# Designing a minibinder against a Staphylococcus aureus BRCT domain-containing protein

Target sequence: SKYSNSPTKLFDSGFQKIHMKISEINKIEVESVIPILKDKNVVFTGKFDTEKQDLMILTRKKGAYIRSDVTAKTDILVEGVQDDKYKDVNGLVSKQRKAREYVGNGAKIQFLNEEDLINLIKE

Starting binder: MELSPEEIARAQDAIRRNLDFLRALRERGLISNGPTAEEVRRYKAAAATMSPADLVRFVDELQEIIDGVMDLLDDDEAEDMRRLRRRLAQ

Modelled complex:
């Protein structure tokens, strides 16, 4: 058709993988539940070797819920590499500070890196 | 749907700014598969000759893509990119 060459086909260029909102990720059907991830609230921070969105999708498919910010309900914080310019005097970025504040107030937040998460998902 | 010449120009301008923004996200390593410099140039050129309906659709699609990307950024990253976006809009 006339519109087959239209720029509106940007979704065919690969941009599609990046534009999925967290709310949309949480609607993805769970494929197989891993007990440690079942119904857990998982927050991601930093940069990862795998695309962050892909990690979120894999984690959702294993029964977790992806959240955009750390709250009292957060179960897991997955920590990637942080840009030094965002670190405070203690070497922490915003979500890491929030998580530690909640832990100081009694929250039980598990901290994982990318390798930890991938090893859980593979099992 | 009809757009005034001013509305067409504003839509084209919004497209150019949003493409530059996506390129900046890629250059900063915040996304890995955003548009290359060549793709940005090509899409900007295409916007100059798009129908009004295609312009509106393209603006909407770019905004949706950007919203999704911004949703995944950390707070500090998102704040930096919001500041950049404001500079690109001036």
């Amino acid at each position: 058709s006339k519109y087959s060459n239209s720029p509106t086909k940007l979704f065919d260029s690969g941009f599609q993988k990046i534009h999925m909102k967290i709310s949309e990720i949480n609607k993805i059907e769970v494929e197989s539940v891993i007990p440690i991830l079942k119904d857990k609230n998982v927050v991601f921070t930093g940069k990862f070797d795998t695309e962050k969105q892909d990690l979120m999708i894999l984690t959702r498919k294993k029964g977790a819920y992806i959240r955009s910010d750390v709250t009292a309900k957060t179960d897991i914080l997955v920590e990637g590499v942080q840009d030094d310019k965002y670190k405070d005097v203690n070497g922490l970025v915003s979500k890491q500070r929030k998580a530690r504040e909640y832990v100081g107030n009694g929250a039980k937040i598990q901290f994982l890196n990318e390798e930890d998460l991938i090893n859980l998902i593979k099992e | 749907m009809e757009l005034s010449p001013e509305e067409i120009a504003r839509a084209q301008d919004a497209i150019r700014r949003n493409l530059d923004f996506l390129r900046a996200l890629r250059e900063r390593g915040l996304i890995s598969n955003g548009p290359t410099a060549e793709e940005v140039r090509r899409y900007k050129a295409a916007a100059a000759t798009m129908s009004p309906a295609d312009l509106v659709r393209f603006v909407d699609e770019l905004q949706e893509i950007i919203d999704g990307v911004m949703d995944l950024l950390d707070d500090d990253e998102a704040e930096d990119m919001r500041r950049l976006r404001r500079r690109l809009a001036q």

The binder is a 90-residue helical protein. Its first two helices and their connecting loop lie near the target's Leu10 and Phe15, its third helix runs from target Pro7 past His19 to Met56, and an acidic stretch beyond meets target Thr45, Lys52, Tyr86 and Lys95. Every mutation is made in the binder, and each step is compared with the best design so far. All structures and binding effects are computed predictions, not experimental findings.

## Arg57Pro, Leu72Tyr, Asp75Leu and Asp76Ser

Evaluated together, these mutations are predicted to hurt binding. Tyr72 keeps the leucine's contacts and adds hydrogen bonds to target Gln53 and the Met20 backbone, while Ser76 still touches target Tyr86. However, Leu75 gives up a salt bridge to target Lys98, and binder Asp74 loses one to target Lys52. Pro57 may also distort the third helix, but no single cause is isolated.

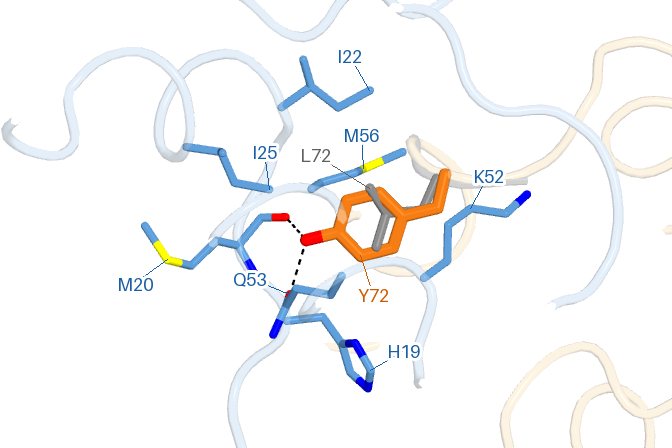
Leu72Tyr near target Met20, Ile22, Gln53 and Met56, with the old side chain gray, the new one orange and target residues blue. Throughout, dashed lines are the polar contacts of just the one model drawn; only those that persist from model to model count as bonds in the text.

## Leu22Trp

The Leu22Trp form is expected to grip the target about as tightly. Leucine only grazes target Phe15, whereas tryptophan rests against it. Extra bulk seems to fit here without adding much, and leucine stays.

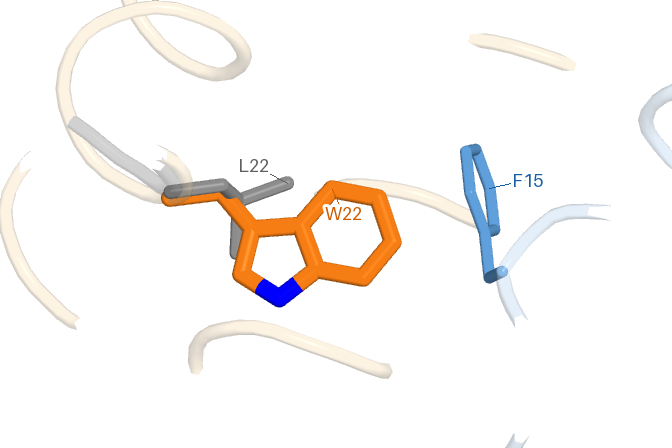
Leu22Trp beside target Phe15.

## Leu22Met and Arg57Trp

This pair leaves the modelled association essentially unaltered. Met22 reaches target Phe15, and Trp57 lies against target Pro7 and Phe11, where arginine had no lasting contact. Binder Ile65 leaves target Phe15, possibly offsetting these gains. Neither mutation is kept.

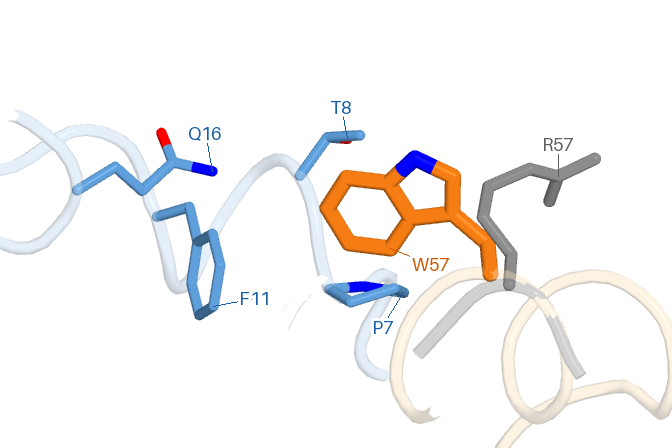
Arg57Trp with target Pro7, Thr8, Phe11 and Gln16.

## Ile31Val, Gly34Lys, Arg57Phe and Asp76Lys

The predicted effect of this set is strongly unfavorable. Beforehand, binder Ile31 touches target Ile18, Gly34 skims target Phe15, Arg57 has no regular partner and Asp76 rests on target Tyr86. The mutant cannot be placed reliably, so its contacts offer no explanation. Replacing a loop glycine or reversing a charge near the target's lysines could each be costly.

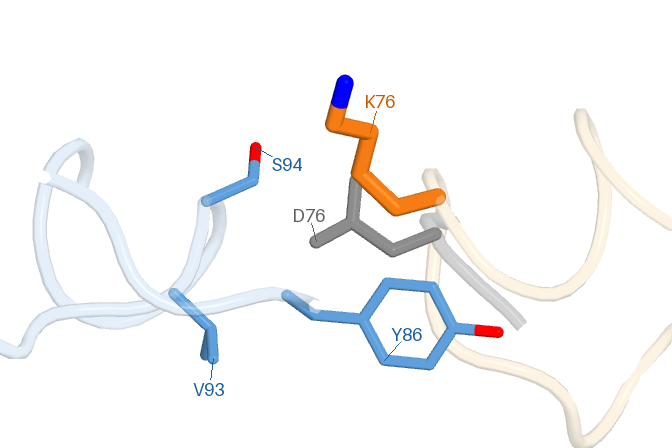
Asp76Lys with target Tyr86, Val93 and Ser94.

## Asp74Gly

In the model, Asp74Gly makes the design bind far worse. The aspartate hydrogen-bonds to target Thr45 and the Gly46 backbone and forms salt bridges with target Lys52 and Lys95. Glycine has no side chain to do this, and no dependable complex emerges. Since the mutation is made alone, it points to Asp74 as an anchor in this positively charged site.

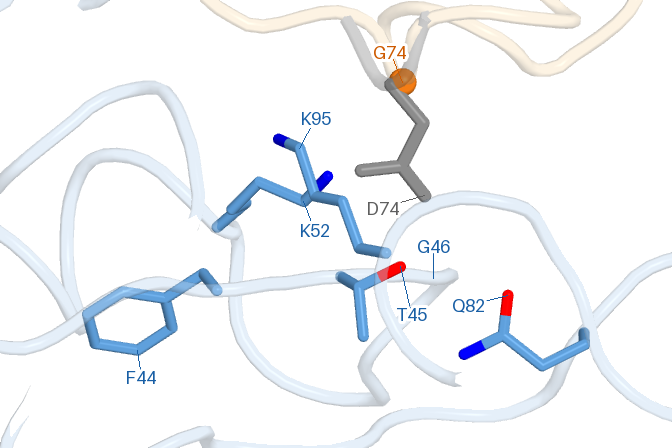
Asp74Gly amid target Thr45, Gly46, Lys52 and Lys95.

## Ala11Leu and Asn33Asp

Introducing these mutations raises predicted binding, and both are carried forward. Asn33 bonds to the backbone of target Gly14; Asp33 instead lies against target Phe15 and hydrogen-bonds to His19, a plausible partner for a carboxylate. Binder Glu39 also gains a bond to target Ser13. Position 11 has no stable target contact either way, though leucine could contribute through the binder's fold.

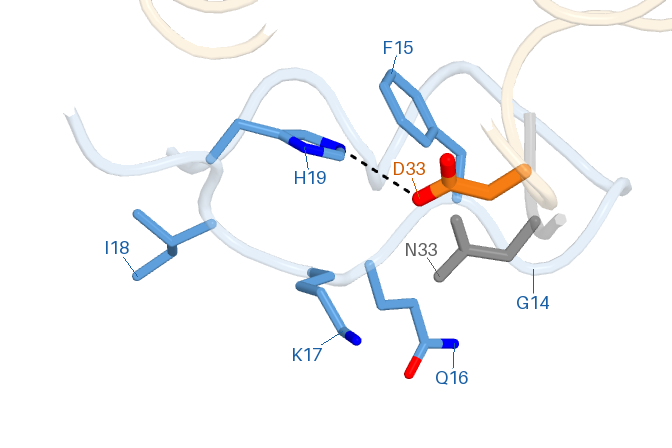
Asn33Asp beside the target loop from Gly14 to His19.

## Gly68Asp and Asp75Gly

When evaluated, this pair is predicted to hurt binding severely. Binder Gly68 lightly touches target His19, Met20 and Lys21, and Asp75 sits near the like-charged target Asp69. No reliable arrangement is found for the mutant. Aspartate may be too large or polar at position 68, or glycine may loosen the fourth helix.

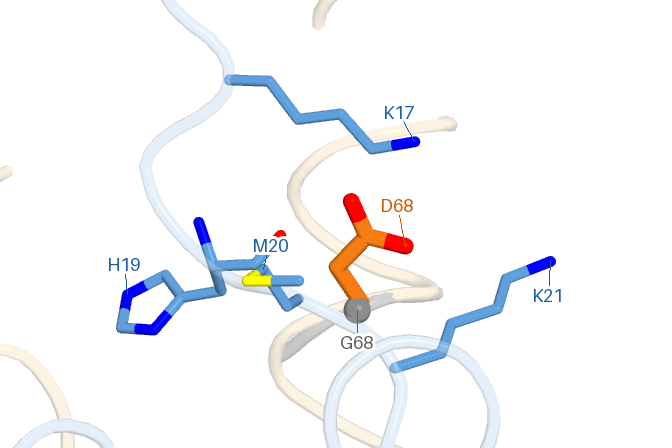
Gly68Asp facing target His19, Met20 and Lys21.

## Glu39Met and Asp71Tyr

This form is expected to grip the target much less tightly. Met39 trades a hydrogen bond with target Ser13 for contact with Phe15. Tyr71 spreads over target Lys21, Ile22 and Ser68 but loses the aspartate's bond to the Ile22 backbone. Added nonpolar contact apparently does not replace these polar interactions, though the two losses cannot be separated.

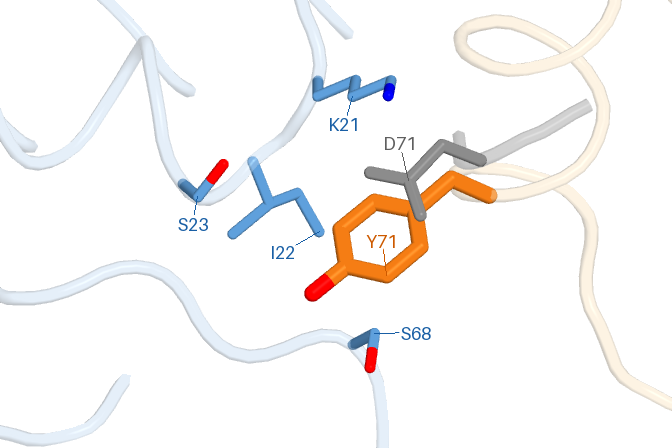
Asp71Tyr near target Lys21, Ile22 and Ser68.

## Pro35Ala

Relative to the best design so far, Pro35Ala weakens the computed association. Proline sits against target Phe11 in the parent, while alanine only brushes target Phe15. The bonds from binder Asp33 to target His19 and binder Glu39 to target Ser13 also disappear, suggesting that the rigid proline positions its neighbors.

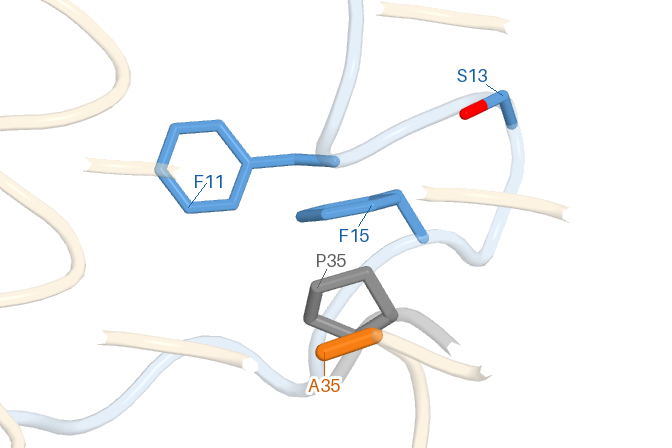
Pro35Ala with target Phe11, Ser13 and Phe15.

## Leu72Gln

The predicted effect of Leu72Gln is favorable, and it is retained. Glutamine gives up leucine's packing on target Ile22 and Met56 but hydrogen-bonds to target Gln53 and the Met20 backbone, keeping the main-chain bond to target Lys52. Satisfying these polar groups seems to outweigh the lost packing and the loss of binder Asp74's salt bridge to target Lys52. Tyr72 made similar bonds, but its companion mutations obscure its own effect.

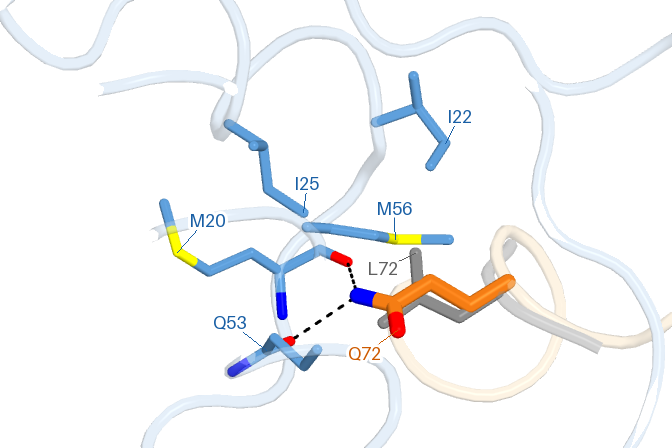
Leu72Gln among target Met20, Ile22, Gln53 and Met56.

## Glu61Ile

By prediction, Glu61Ile makes the design bind worse. Isoleucine exchanges a hydrogen bond to target Ser6 for contact with Phe11, and binder Glu39 loses its bond to target Ser13. A polar side chain may better suit this edge of the hydrophobic patch.

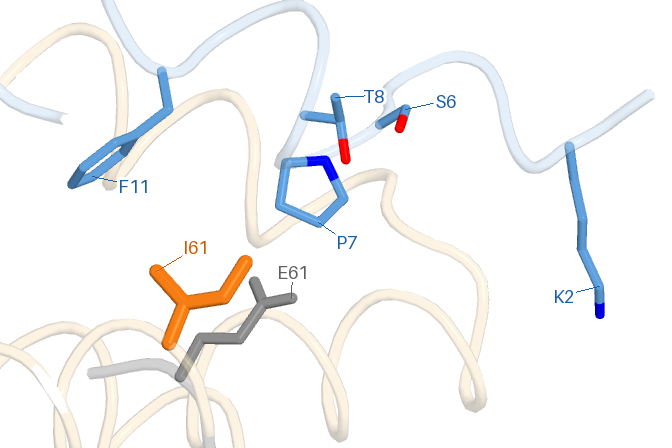
Glu61Ile near target Ser6, Pro7, Thr8 and Phe11.

## Leu22Glu and Pro35Gly

Introducing this pair sharply lowers modelled binding. Glu22 still meets target Phe15, but places a charge against its nonpolar ring. Gly35 scarcely reaches that ring, and binder Asp33 loses hold of target Phe15 and His19. The disrupted loop echoes Pro35Ala, although Glu22 may share responsibility.

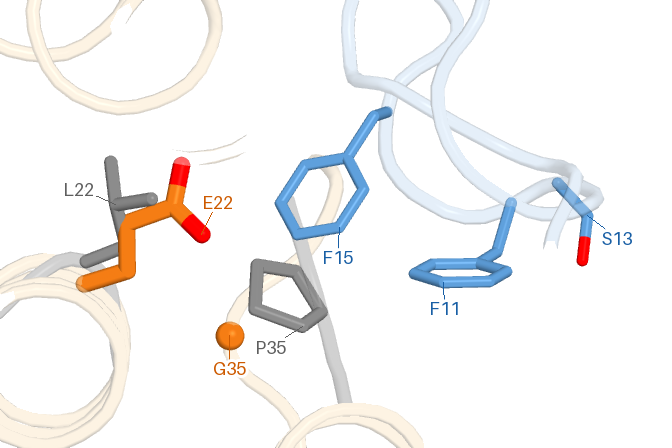
Pro35Gly and Leu22Glu with target Phe11, Ser13 and Phe15.

## Asp33Tyr and Glu39Gln

Evaluation of these mutations predicts that they hurt binding. Tyr33 keeps a hydrogen bond to target His19 but shifts from Phe15 to Ile18. Glu39 bonds to target Ser13 and the backbones of Asp12 and Ser13, whereas Gln39 bonds only to Asp12. Removing the like-charge pairing with target Asp12 seems insufficient compensation.

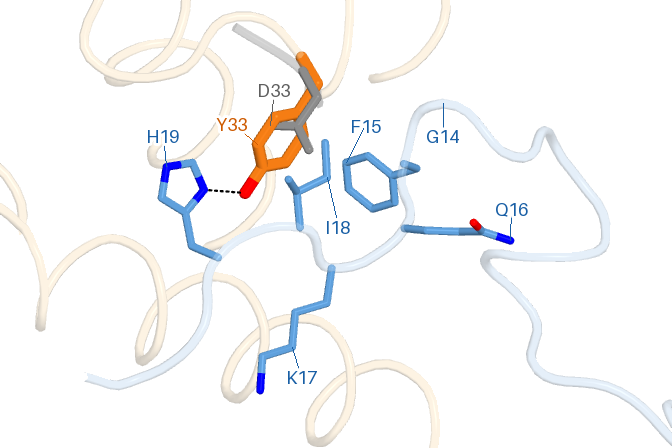
Asp33Tyr alongside target Phe15, Ile18 and His19.

## Asp13Ala, Ile31Met, Ala37Pro and Gly68Ala

This form is predicted to grip the target more tightly, and all four mutations are kept. Met31 touches target Phe15 as well as His19, the isoleucine's partner. Ala68 settles onto target His19 and Met20, which glycine only skimmed, and alanine generally favors a helix. Binder positions 13 and 37 remain without steady target contact. Closer packing is a plausible explanation, but the credit cannot be divided.

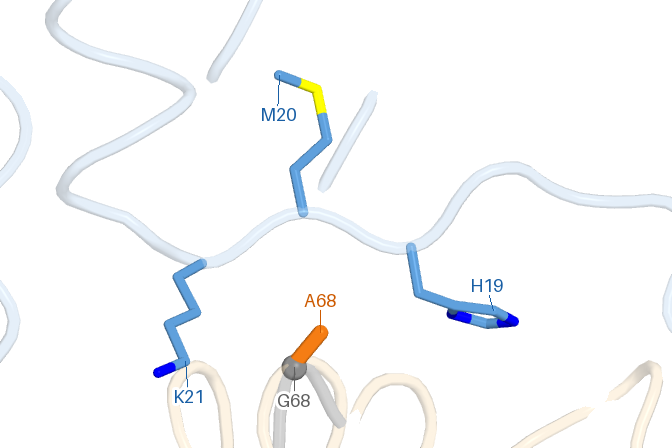
Gly68Ala against target His19, Met20 and Lys21.

## Leu22Met, Met31Ile, Tyr43Glu and Met50Ala

Relative to the best design so far, this set barely alters the computed association and is not adopted. Met22 stays on target Phe15, while Ile31 leaves it. Glu43 replaces tyrosine's contacts at target Leu10 with bonds to the backbones of Asp12 and Ser13, and Ala50 touches target Phe11. Gains and losses may cancel.

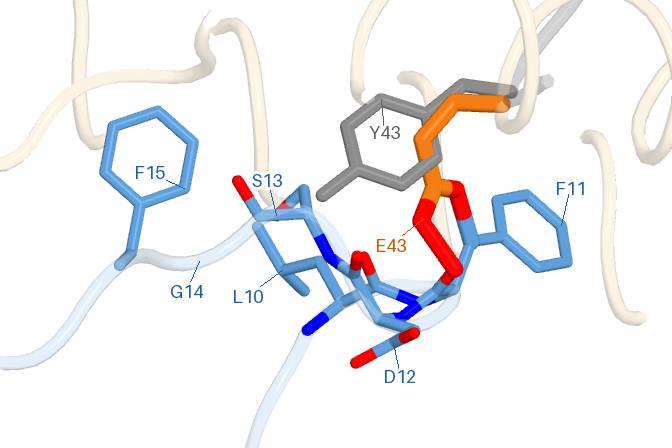
Tyr43Glu beside target Leu10 through Phe15.

## Ser32Ala and Val69Phe

The predicted effect here is highly unfavorable. Ala32 loses serine's faint contacts with target Lys17 and Glu51, and Phe69 meets target His19 just as valine does. Binder Asp33 loses its bond to the target Lys17 backbone. Crowding by phenylalanine is possible, but the contacts do not explain so large a decline.

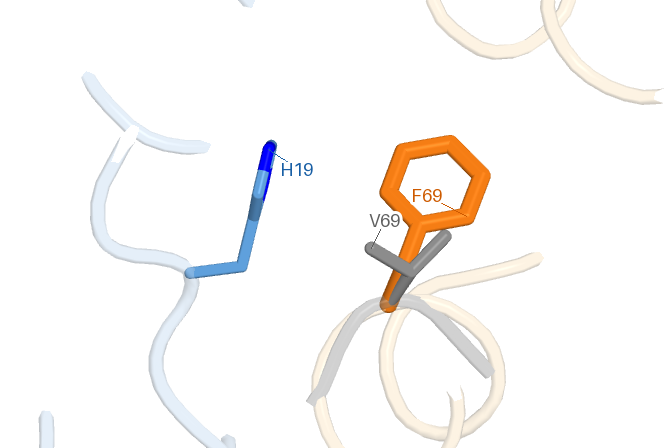
Val69Phe next to target His19.

## Asp67Glu, Ala68Asp, Gln72Ala and Asp74Gly

These mutations are expected to make the design bind much worse, and no trustworthy complex is obtained. Asp67 hardly touches target Lys21, but the other mutations replace the small side chain against target His19 and Met20 and remove the side-chain bonds of binder Gln72 and Asp74. Asp74Gly was already very damaging alone and could account for the result.

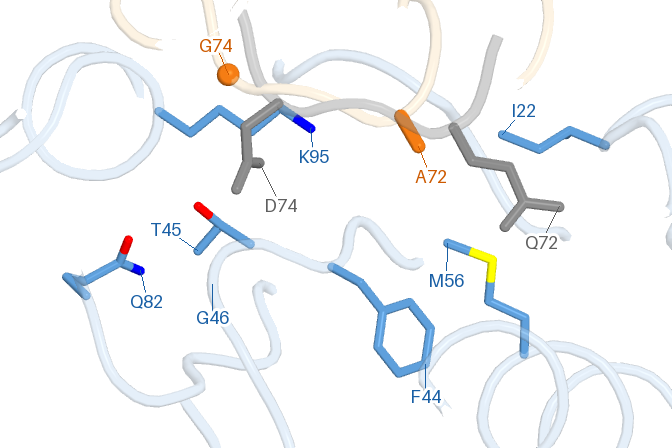
Gln72Ala and Asp74Gly near target Ile22, Thr45, Gly46, Met56 and Lys95.

## The resulting design

The best design overall carries Ala11Leu, Asp13Ala, Ile31Met, Asn33Asp, Ala37Pro, Gly68Ala and Leu72Gln. It is predicted to bind far better than the starting binder, with a confidently modelled interface.

Final binder: MELSPEEIARLQAAIRRNLDFLRALRERGLMSDGPTPEEVRRYKAAAATMSPADLVRFVDELQEIIDAVMDQLDDDEAEDMRRLRRRLAQ

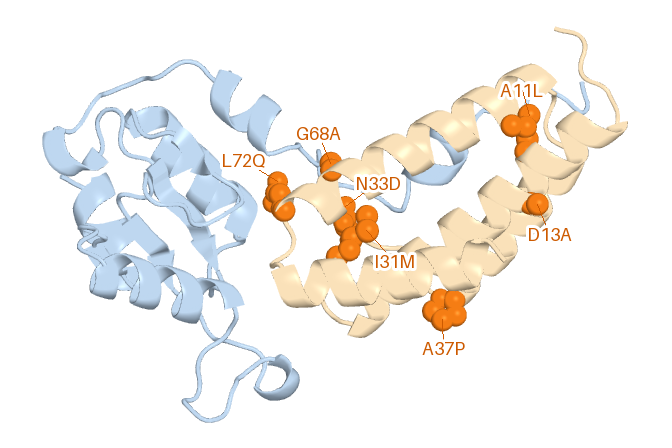
The final complex, with the target pale blue, the binder pale orange and side chains differing from the start as orange spheres.

## What the target asks of a binder

The predictions favor precise polar contacts beside a well-fitted nonpolar surface. Single mutations give the clearest support to binder Asp74 at target Thr45, Gly46 and Lys95, Gln72 at target Met20 and Gln53, Pro35 in the loop over target Phe15, and a polar residue such as Glu61 near target Ser6.

Combined mutations suggest, less firmly, Asp33 facing target His19, Glu39 near target Ser13, Asp71 at the target Ile22 backbone, and compact nonpolar residues at binder positions 68 and 69. In the final model, binder Leu22, Met31, Tyr43, Phe58, Leu62 and Ile65 cover the patch formed by target Pro7, Leu10, Phe11 and Phe15, while acidic residues of the fourth helix flank target Tyr86.

Enlarging binder residue 22 brings no predicted gain. The predictions argue against removing Asp74, making the Pro35 loop more flexible, or trading hydrogen bonds at binder positions 39, 61 and 71 for nonpolar bulk. Aspartate at position 68 also looks risky, although it is never tested alone.